Designing a minibinder for 7,8-dihydroneopterin aldolase

The target is 7,8-dihydroneopterin aldolase from Opitutaceae.

Target sequence: MNARIHLRNMAFYGYHGHLTAENALGQRFQIDLTLTTDIARATKTDDLADTVDYVNIYAMCREVVEGAHVKLLETLAGRIMDRVLADFASVQKVEITIRKPSVPLPGVLDHVSLETSKSRE

Starting binder: GRRRRDREELARRIREIAKVIDDPEDLLVIINIYVNYFYDADPKDREKLKRLLYKKAKELGLAETFLEKFEYYRRRQ

A model of the two together, with the target as the first chain:
Amino acid sequence: MNARIHLRNMAFYGYHGHLTAENALGQRFQIDLTLTTDIARATKTDDLADTVDYVNIYAMCREVVEGAHVKLLETLAGRIMDRVLADFASVQKVEITIRKPSVPLPGVLDHVSLETSKSRE
Amino acid sequence: GRRRRDREELARRIREIAKVIDDPEDLLVIINIYVNYFYDADPKDREKLKRLLYKKAKELGLAETFLEKFEYYRRRQ
């Protein structure tokens, strides 16, 4: 019995980017996660140990985004997905979207986003 | 509170880095940060930063882009 657990619009302040202004000033990155996990055991036991604890997912995302900065959104996404799969064994697939509002474009838009996913092998 | 204190520190950092940057891409990022975080700031503080960034935008050939971004983000509060 597979379920998809969504964490939507998690916002964290980070200094990621390749530009001096990005690394000096930072910005609020927004993250969506979707976790594919088997919930069959949890539906029978009603035990938190048998499900994915999204409080811990949120805390891990905060740690990664607020930690050492990287240049690329691809790198940031990869680190978060790797940590999800490493730390949450019941997760079979993680889907991520990262929204970056401040980009060096000579025009207007709300944000640039990267969407990707990773499955457990 | 914390939001006002964080905004004051961000304003200080913007003023410092705007004096030394000469890359249009850096300025575009700074403008986006300004419009996203200061749209609902105290009008005096918002206007002081606006004057600084607009002057820098003129120097780097981005005056029209600055005004477009400012108006776009003002409407999307």

Every structure here, and every gain, loss or tie, is computed rather than measured.

Q: How does the starting binder fare with Ile17→Leu in helix 1 and Asp26→Glu in helix 2?

A: This variant ranks better and becomes the running best. Glu26 keeps aspartate's hydrogen bonds to the backbone of target Thr20 and Ala21, and its longer side chain packs against target Leu19 and Thr20. Leu17 retains target Leu25 but leaves Thr20 and Ala21. Glutamate's reach may help, though neither substitution is tested alone.

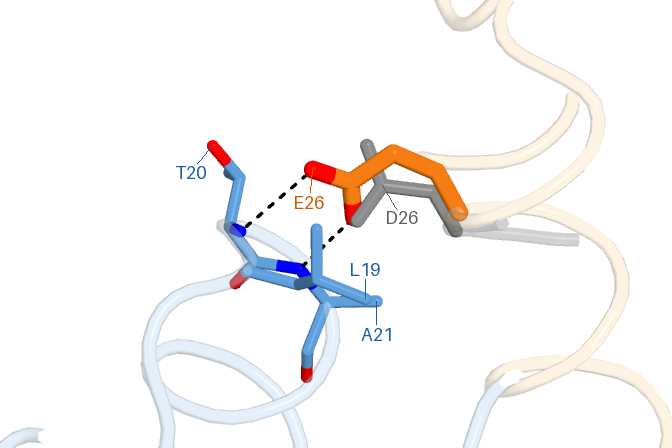
Asp26→Glu beside target Leu19, Thr20 and Ala21, with the old side chain gray, the new one orange and target residues blue. Throughout, dashed lines are the polar contacts of just the one model drawn; only those that persist from model to model count as bonds in the text.

Q: What follows from Ile14→Glu, Tyr37→Gln and Arg76→Tyr?

A: The variant underperforms the running best in silico. Glu14 gives up isoleucine's hydrophobic contact with target Leu25. Gln37 hydrogen-bonds to target Tyr13 but loses tyrosine's bond to the target's Arg28 backbone. In helix 4, Tyr76 cannot replace arginine's salt bridge with target Asp110. Any of these losses could matter.

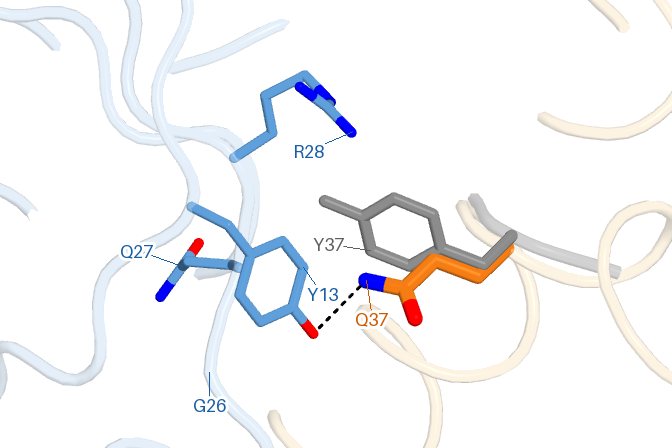
Tyr37→Gln with target Tyr13, Gly26, Gln27 and Arg28.

Q: What about Leu10→Phe, Tyr72→Arg and Tyr73→Glu?

A: Together they are predicted to weaken binding greatly. Phe10 touches target Leu25, as leucine does. Arg72 forms a salt bridge with target Asp110 but loses the ring's packing on target Leu109, while Glu73 drops the hydrogen bond to that residue's backbone. A charge pair seems poor compensation for the helix 4 tyrosines.

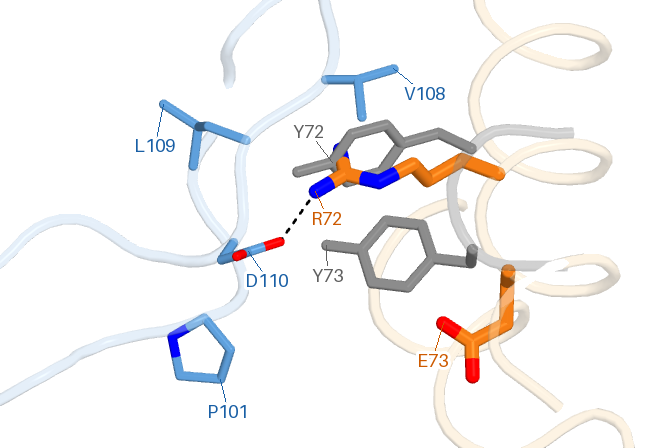
Tyr72→Arg and Tyr73→Glu near target Val108, Leu109 and Asp110.

Q: How do Ile33→Val and Val35→Ala, both in helix 2, compare?

A: They outperform the running best in silico and are carried forward. The smaller Val33 still meets target Leu25, and position 35 has no lasting target contact either way. Binder Leu17 gains target Ala24, while some packing on target Pro104 and Ala21 disappears. The contacts do not clearly explain the gain.

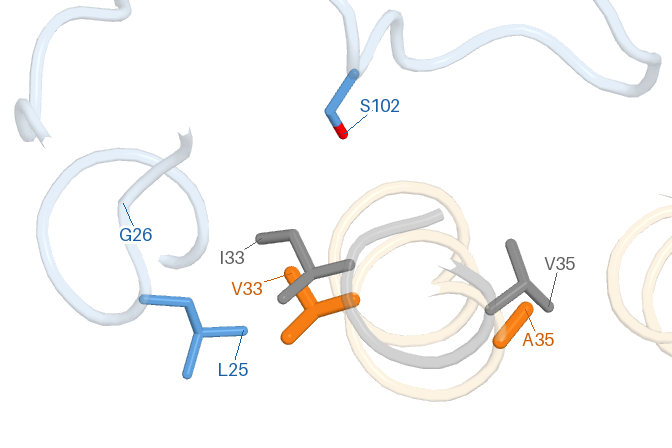
Ile33→Val and Val35→Ala with target Leu25, Gly26 and Ser102.

Q: What happens with Asn32→Leu, Leu62→Gln and Glu68→Pro?

A: The design ranks far worse. Asn32 hydrogen-bonds to target Ser102 and the Val103 backbone, whereas leucine can only lean against them. Gln62 loses a marginal contact with target Pro106, and Pro68 only grazes target Val108. Lost hydrogen bonds and a proline straining helix 4 are both plausible causes.

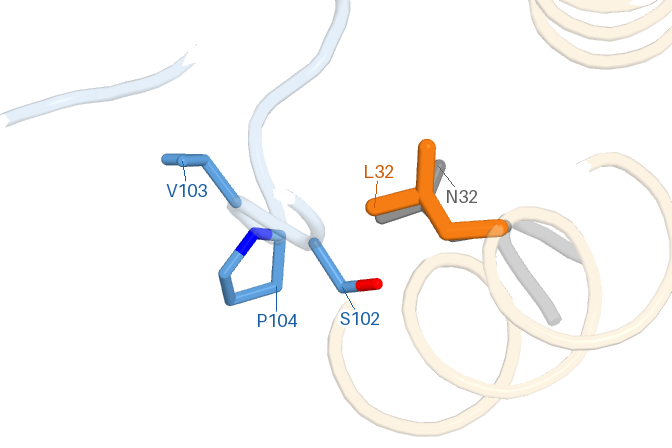
Asn32→Leu beside target Ser102, Val103 and Pro104.

Q: Where do Leu10→Gln and Tyr72→Phe leave the design?

A: It ranks worse than the running best. Gln10 trades packing on target Leu25 for a hydrogen bond to its backbone. Phe72 still covers target Val108 and Leu109, but without a hydroxyl it loses the hydrogen bonds to target Asp110, which may account for the drop.

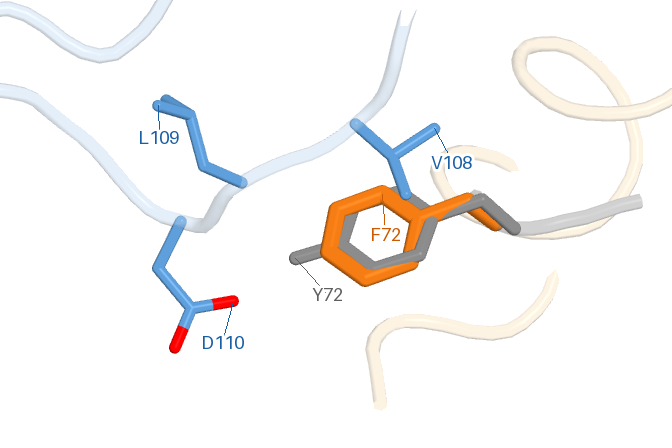
Tyr72→Phe with target Val108, Leu109 and Asp110.

Q: What is the effect of Arg13→Tyr and Ile14→Tyr in helix 1?

A: Predicted binding weakens sharply. Tyr13 of the binder stays against target Leu25 but lacks arginine's hydrogen bond to the target's Ala24 backbone. Tyr14 loses isoleucine's contact with target Leu25. Rigid rings may fit this patch less well than aliphatic chains.

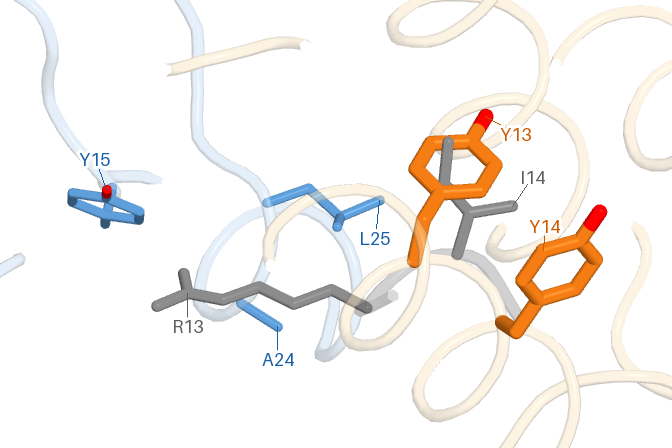
Arg13→Tyr and Ile14→Tyr near target Tyr15, Ala24 and Leu25.

Q: How does a variant with Ile30→Tyr, Leu62→Phe and Thr65→Ser do?

A: It underperforms in silico by a wide margin. Tyr30 adds target Ala21 to its contact with target Leu25, but binder Leu17 loses target Ala21 and Ala24, perhaps crowded out by the ring. In helix 4, Phe62 has no stable contact, and Ser65, lacking threonine's methyl, merely brushes target Pro106.

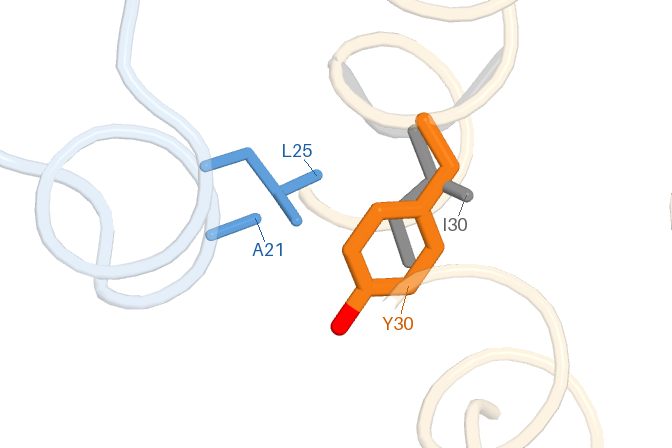
Ile30→Tyr beside target Ala21 and Leu25.

Q: What comes of Leu17→Phe with Tyr72→Val?

A: This pair ranks much worse. Phe17 touches target Thr20 and Ala21 but abandons leucine's contacts with target Ala24 and Leu25. The short, nonpolar Val72 keeps only target Val108, losing the packing on Leu109 and the hydrogen bonds to Asp110. Both patches probably suffer.

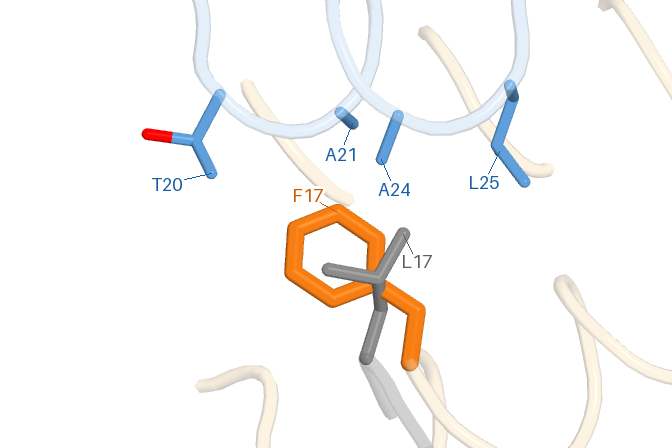
Leu17→Phe with target Thr20, Ala21, Ala24 and Leu25.

Q: And Glu25→Leu, Glu26→Tyr and Glu68→Lys?

A: The variant is predicted to weaken binding substantially. Tyr26 hydrogen-bonds to target Thr20, but glutamate's bonds to the backbone of Thr20 and Ala21 vanish. Binder Leu25 and Lys68 only skim target Leu19 and Val108, where the glutamates pack. Helix 1 also sheds contacts, so the bulky tyrosine may disturb the fit.

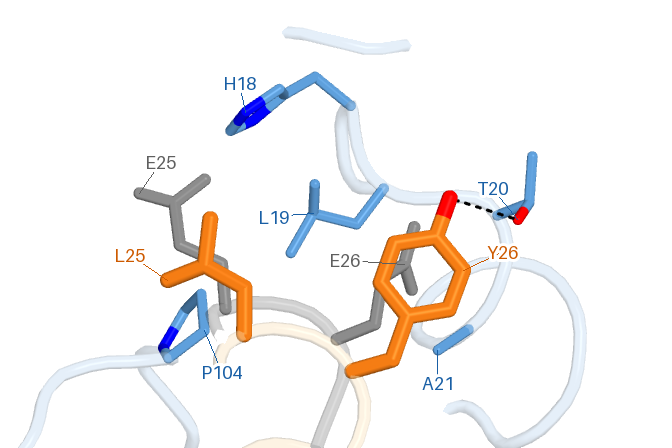
Glu26→Tyr and Glu25→Leu near target Leu19, Thr20, Ala21 and Pro104.

Q: How do Val29→Ile, Ile30→Val and Lys69→Arg fare?

A: They underperform the running best in silico. Ile29 keeps target Ala21 and Glu22 and also reaches target Leu19, Val103 and Pro104. Val30 still meets target Leu25, and Arg69 preserves lysine's hydrogen bonds to the backbone of target Leu105 and Gly107. Binder Leu17 and Glu25 lose target Ala24 and Leu19 respectively, but the contacts offer no clear cause.

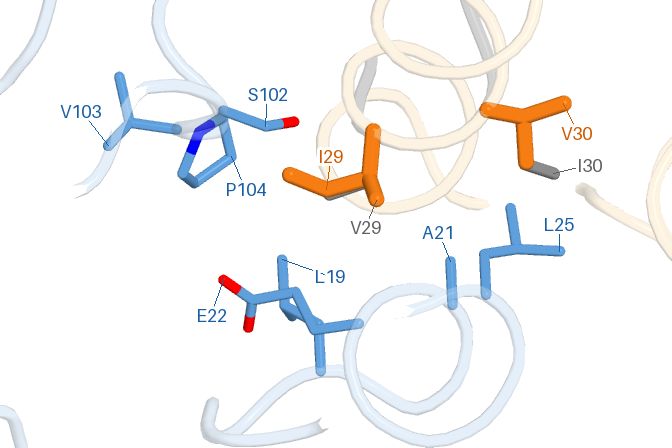
Val29→Ile and Ile30→Val with target Leu19, Ala21, Glu22, Leu25, Val103 and Pro104.

Q: What if Glu25→Leu is paired with Val29→Ala?

A: The design ranks about the same, and the running best stays. Binder Leu25 and Ala29 make only glancing contacts, loosening the packing on target Leu19, Ala21 and Glu22, though binder Ile30 picks up Ala21. Both positions seem tolerant, suggesting that Glu25→Leu is not the main fault in the variant with Tyr26.

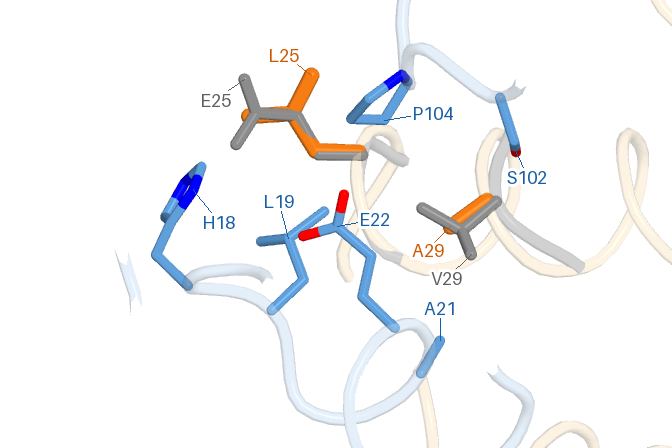
Val29→Ala and Glu25→Leu near target Leu19, Ala21, Glu22 and Pro104.

Q: What do Arg2→Gly and Arg5→Pro in the N-terminal loop do alongside Leu10→Gln?

A: They are predicted to strengthen binding, giving a new running best. Neither replaced arginine holds a target contact. Now Pro5 and binder Arg4 pack on target Tyr13, with Gly2 grazing it. Gln10 hydrogen-bonds to that tyrosine and the target's Leu25 backbone, and binder Arg13 bonds to target Tyr15. Proline may help settle the loop. Gln10's presence here also points to Phe72 as the earlier pair's liability, without proving it.

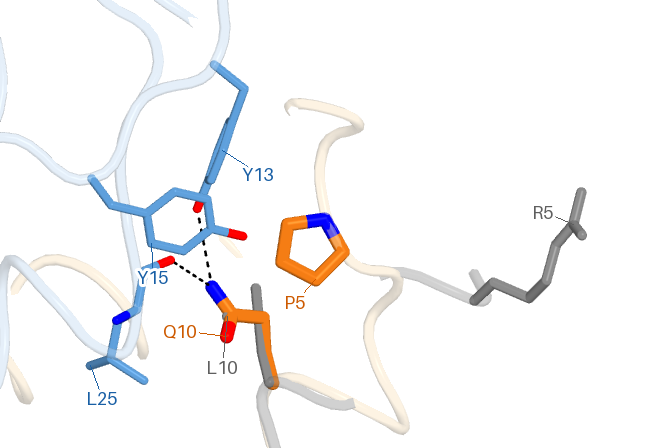
Arg5→Pro and Leu10→Gln with target Tyr13, Tyr15 and Leu25, the old binder overlaid on the new pose.

Q: How do Glu26→Gln and Asn32→His compare?

A: The variant ranks worse. Gln26 keeps the hydrogen bonds to the backbone of target Thr20 and Ala21, though without a charge. His32 packs on target Pro101 and Ser102 but loses asparagine's bonds to Ser102 and Val103, and binder Tyr72 loses its bonds to the target backbone. As with Leu32, the missing amide is a likely contributor.

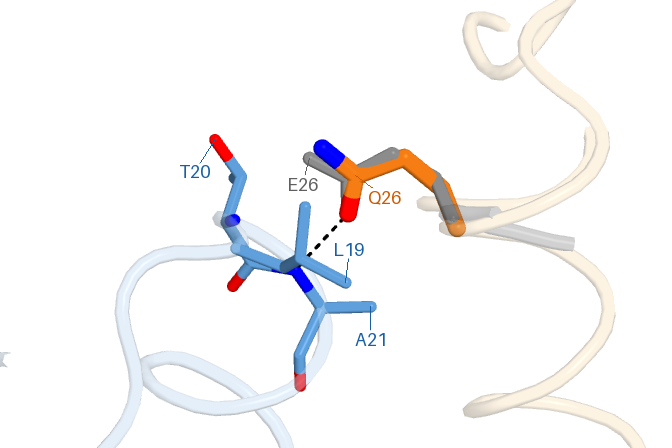
Glu26→Gln beside target Leu19, Thr20 and Ala21.

Q: What results from Arg4→Phe, Glu68→Met and Arg76→Glu?

A: Predicted binding weakens. Phe4 keeps target Tyr13 and replaces a like-charge encounter with target Arg28 by packing, while Met68 touches target Gly107 as well as Val108. However, Glu76 puts a negative charge beside target Asp110, and binder Tyr72 again loses its backbone bonds. The repulsion may outweigh the added packing.

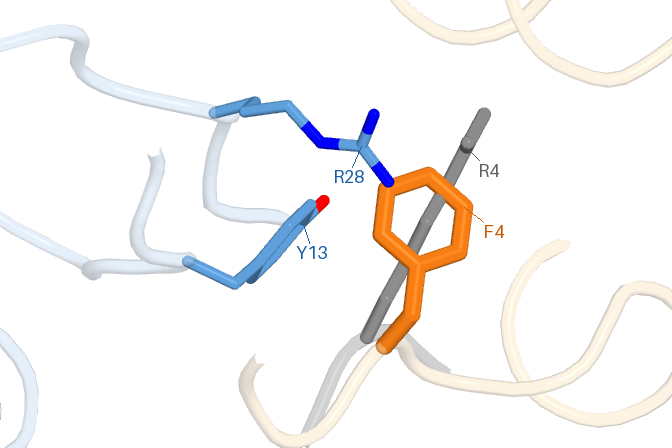
Arg4→Phe with target Tyr13 and Arg28.

Q: What is the outcome of Arg4→Met with Glu25→Gln?

A: The variant ties with the running best in silico and is not kept. Met4 preserves the contact with target Tyr13 and removes the positive charge near target Arg28. Gln25 packs on target Leu19, which glutamate only brushes, while binder Val29 loses target Pro104. That like-charge pairing appears to cost little.

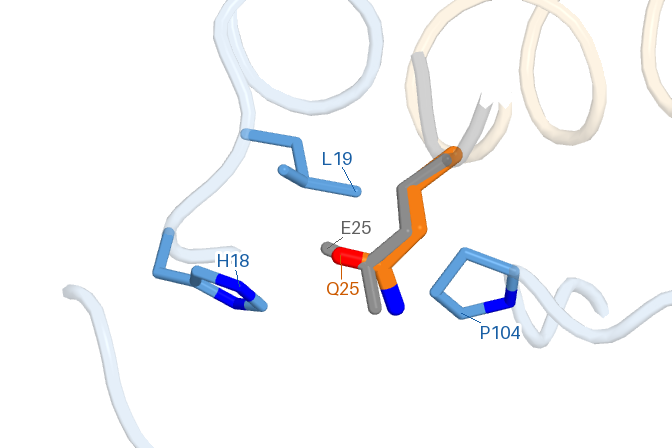
Glu25→Gln near target His18, Leu19 and Pro104.

The best design overall carries Arg2→Gly, Arg5→Pro, Leu10→Gln, Ile17→Leu, Asp26→Glu, Ile33→Val and Val35→Ala. It ranks far better than the start, and its interface is predicted with confidence.

Final binder: GGRRPDREEQARRIRELAKVIDDPEELLVIINVYANYFYDADPKDREKLKRLLYKKAKELGLAETFLEKFEYYRRRQ

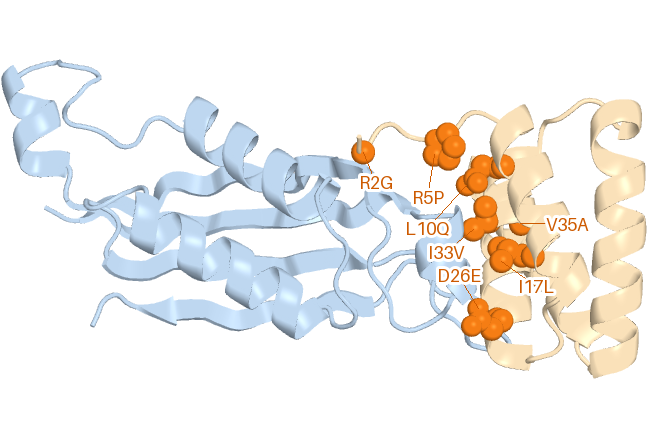
The final complex, with the target pale blue, the binder pale orange and side chains that differ from the start as orange spheres.

Since substitutions come in groups, preferences at single positions are inferences. Around target Ala21, Ala24 and Leu25, the predictions favor modest aliphatic side chains: binder Ile14, Leu17 and Val33. They also favor polar groups that reach the target backbone: binder Arg13 for Ala24, Glu26 for Thr20 and Ala21, and Asn32 for Val103. Binder Pro5 and Gln10 suit target Tyr13.

Along the target loop from Pro104 to Asp110, the favored designs keep binder Leu28 and Thr65 for packing, Lys69 for backbone hydrogen bonds, Tyr72 for both ring and hydroxyl, and Arg76 beside the aspartate. Binder positions 4 and 25 appear more forgiving. The predictions argue against aromatic rings at binder positions 13, 14, 17, 26 and 30, replacing Asn32 or Tyr72, proline within helix 4, and negative charge next to target Asp110.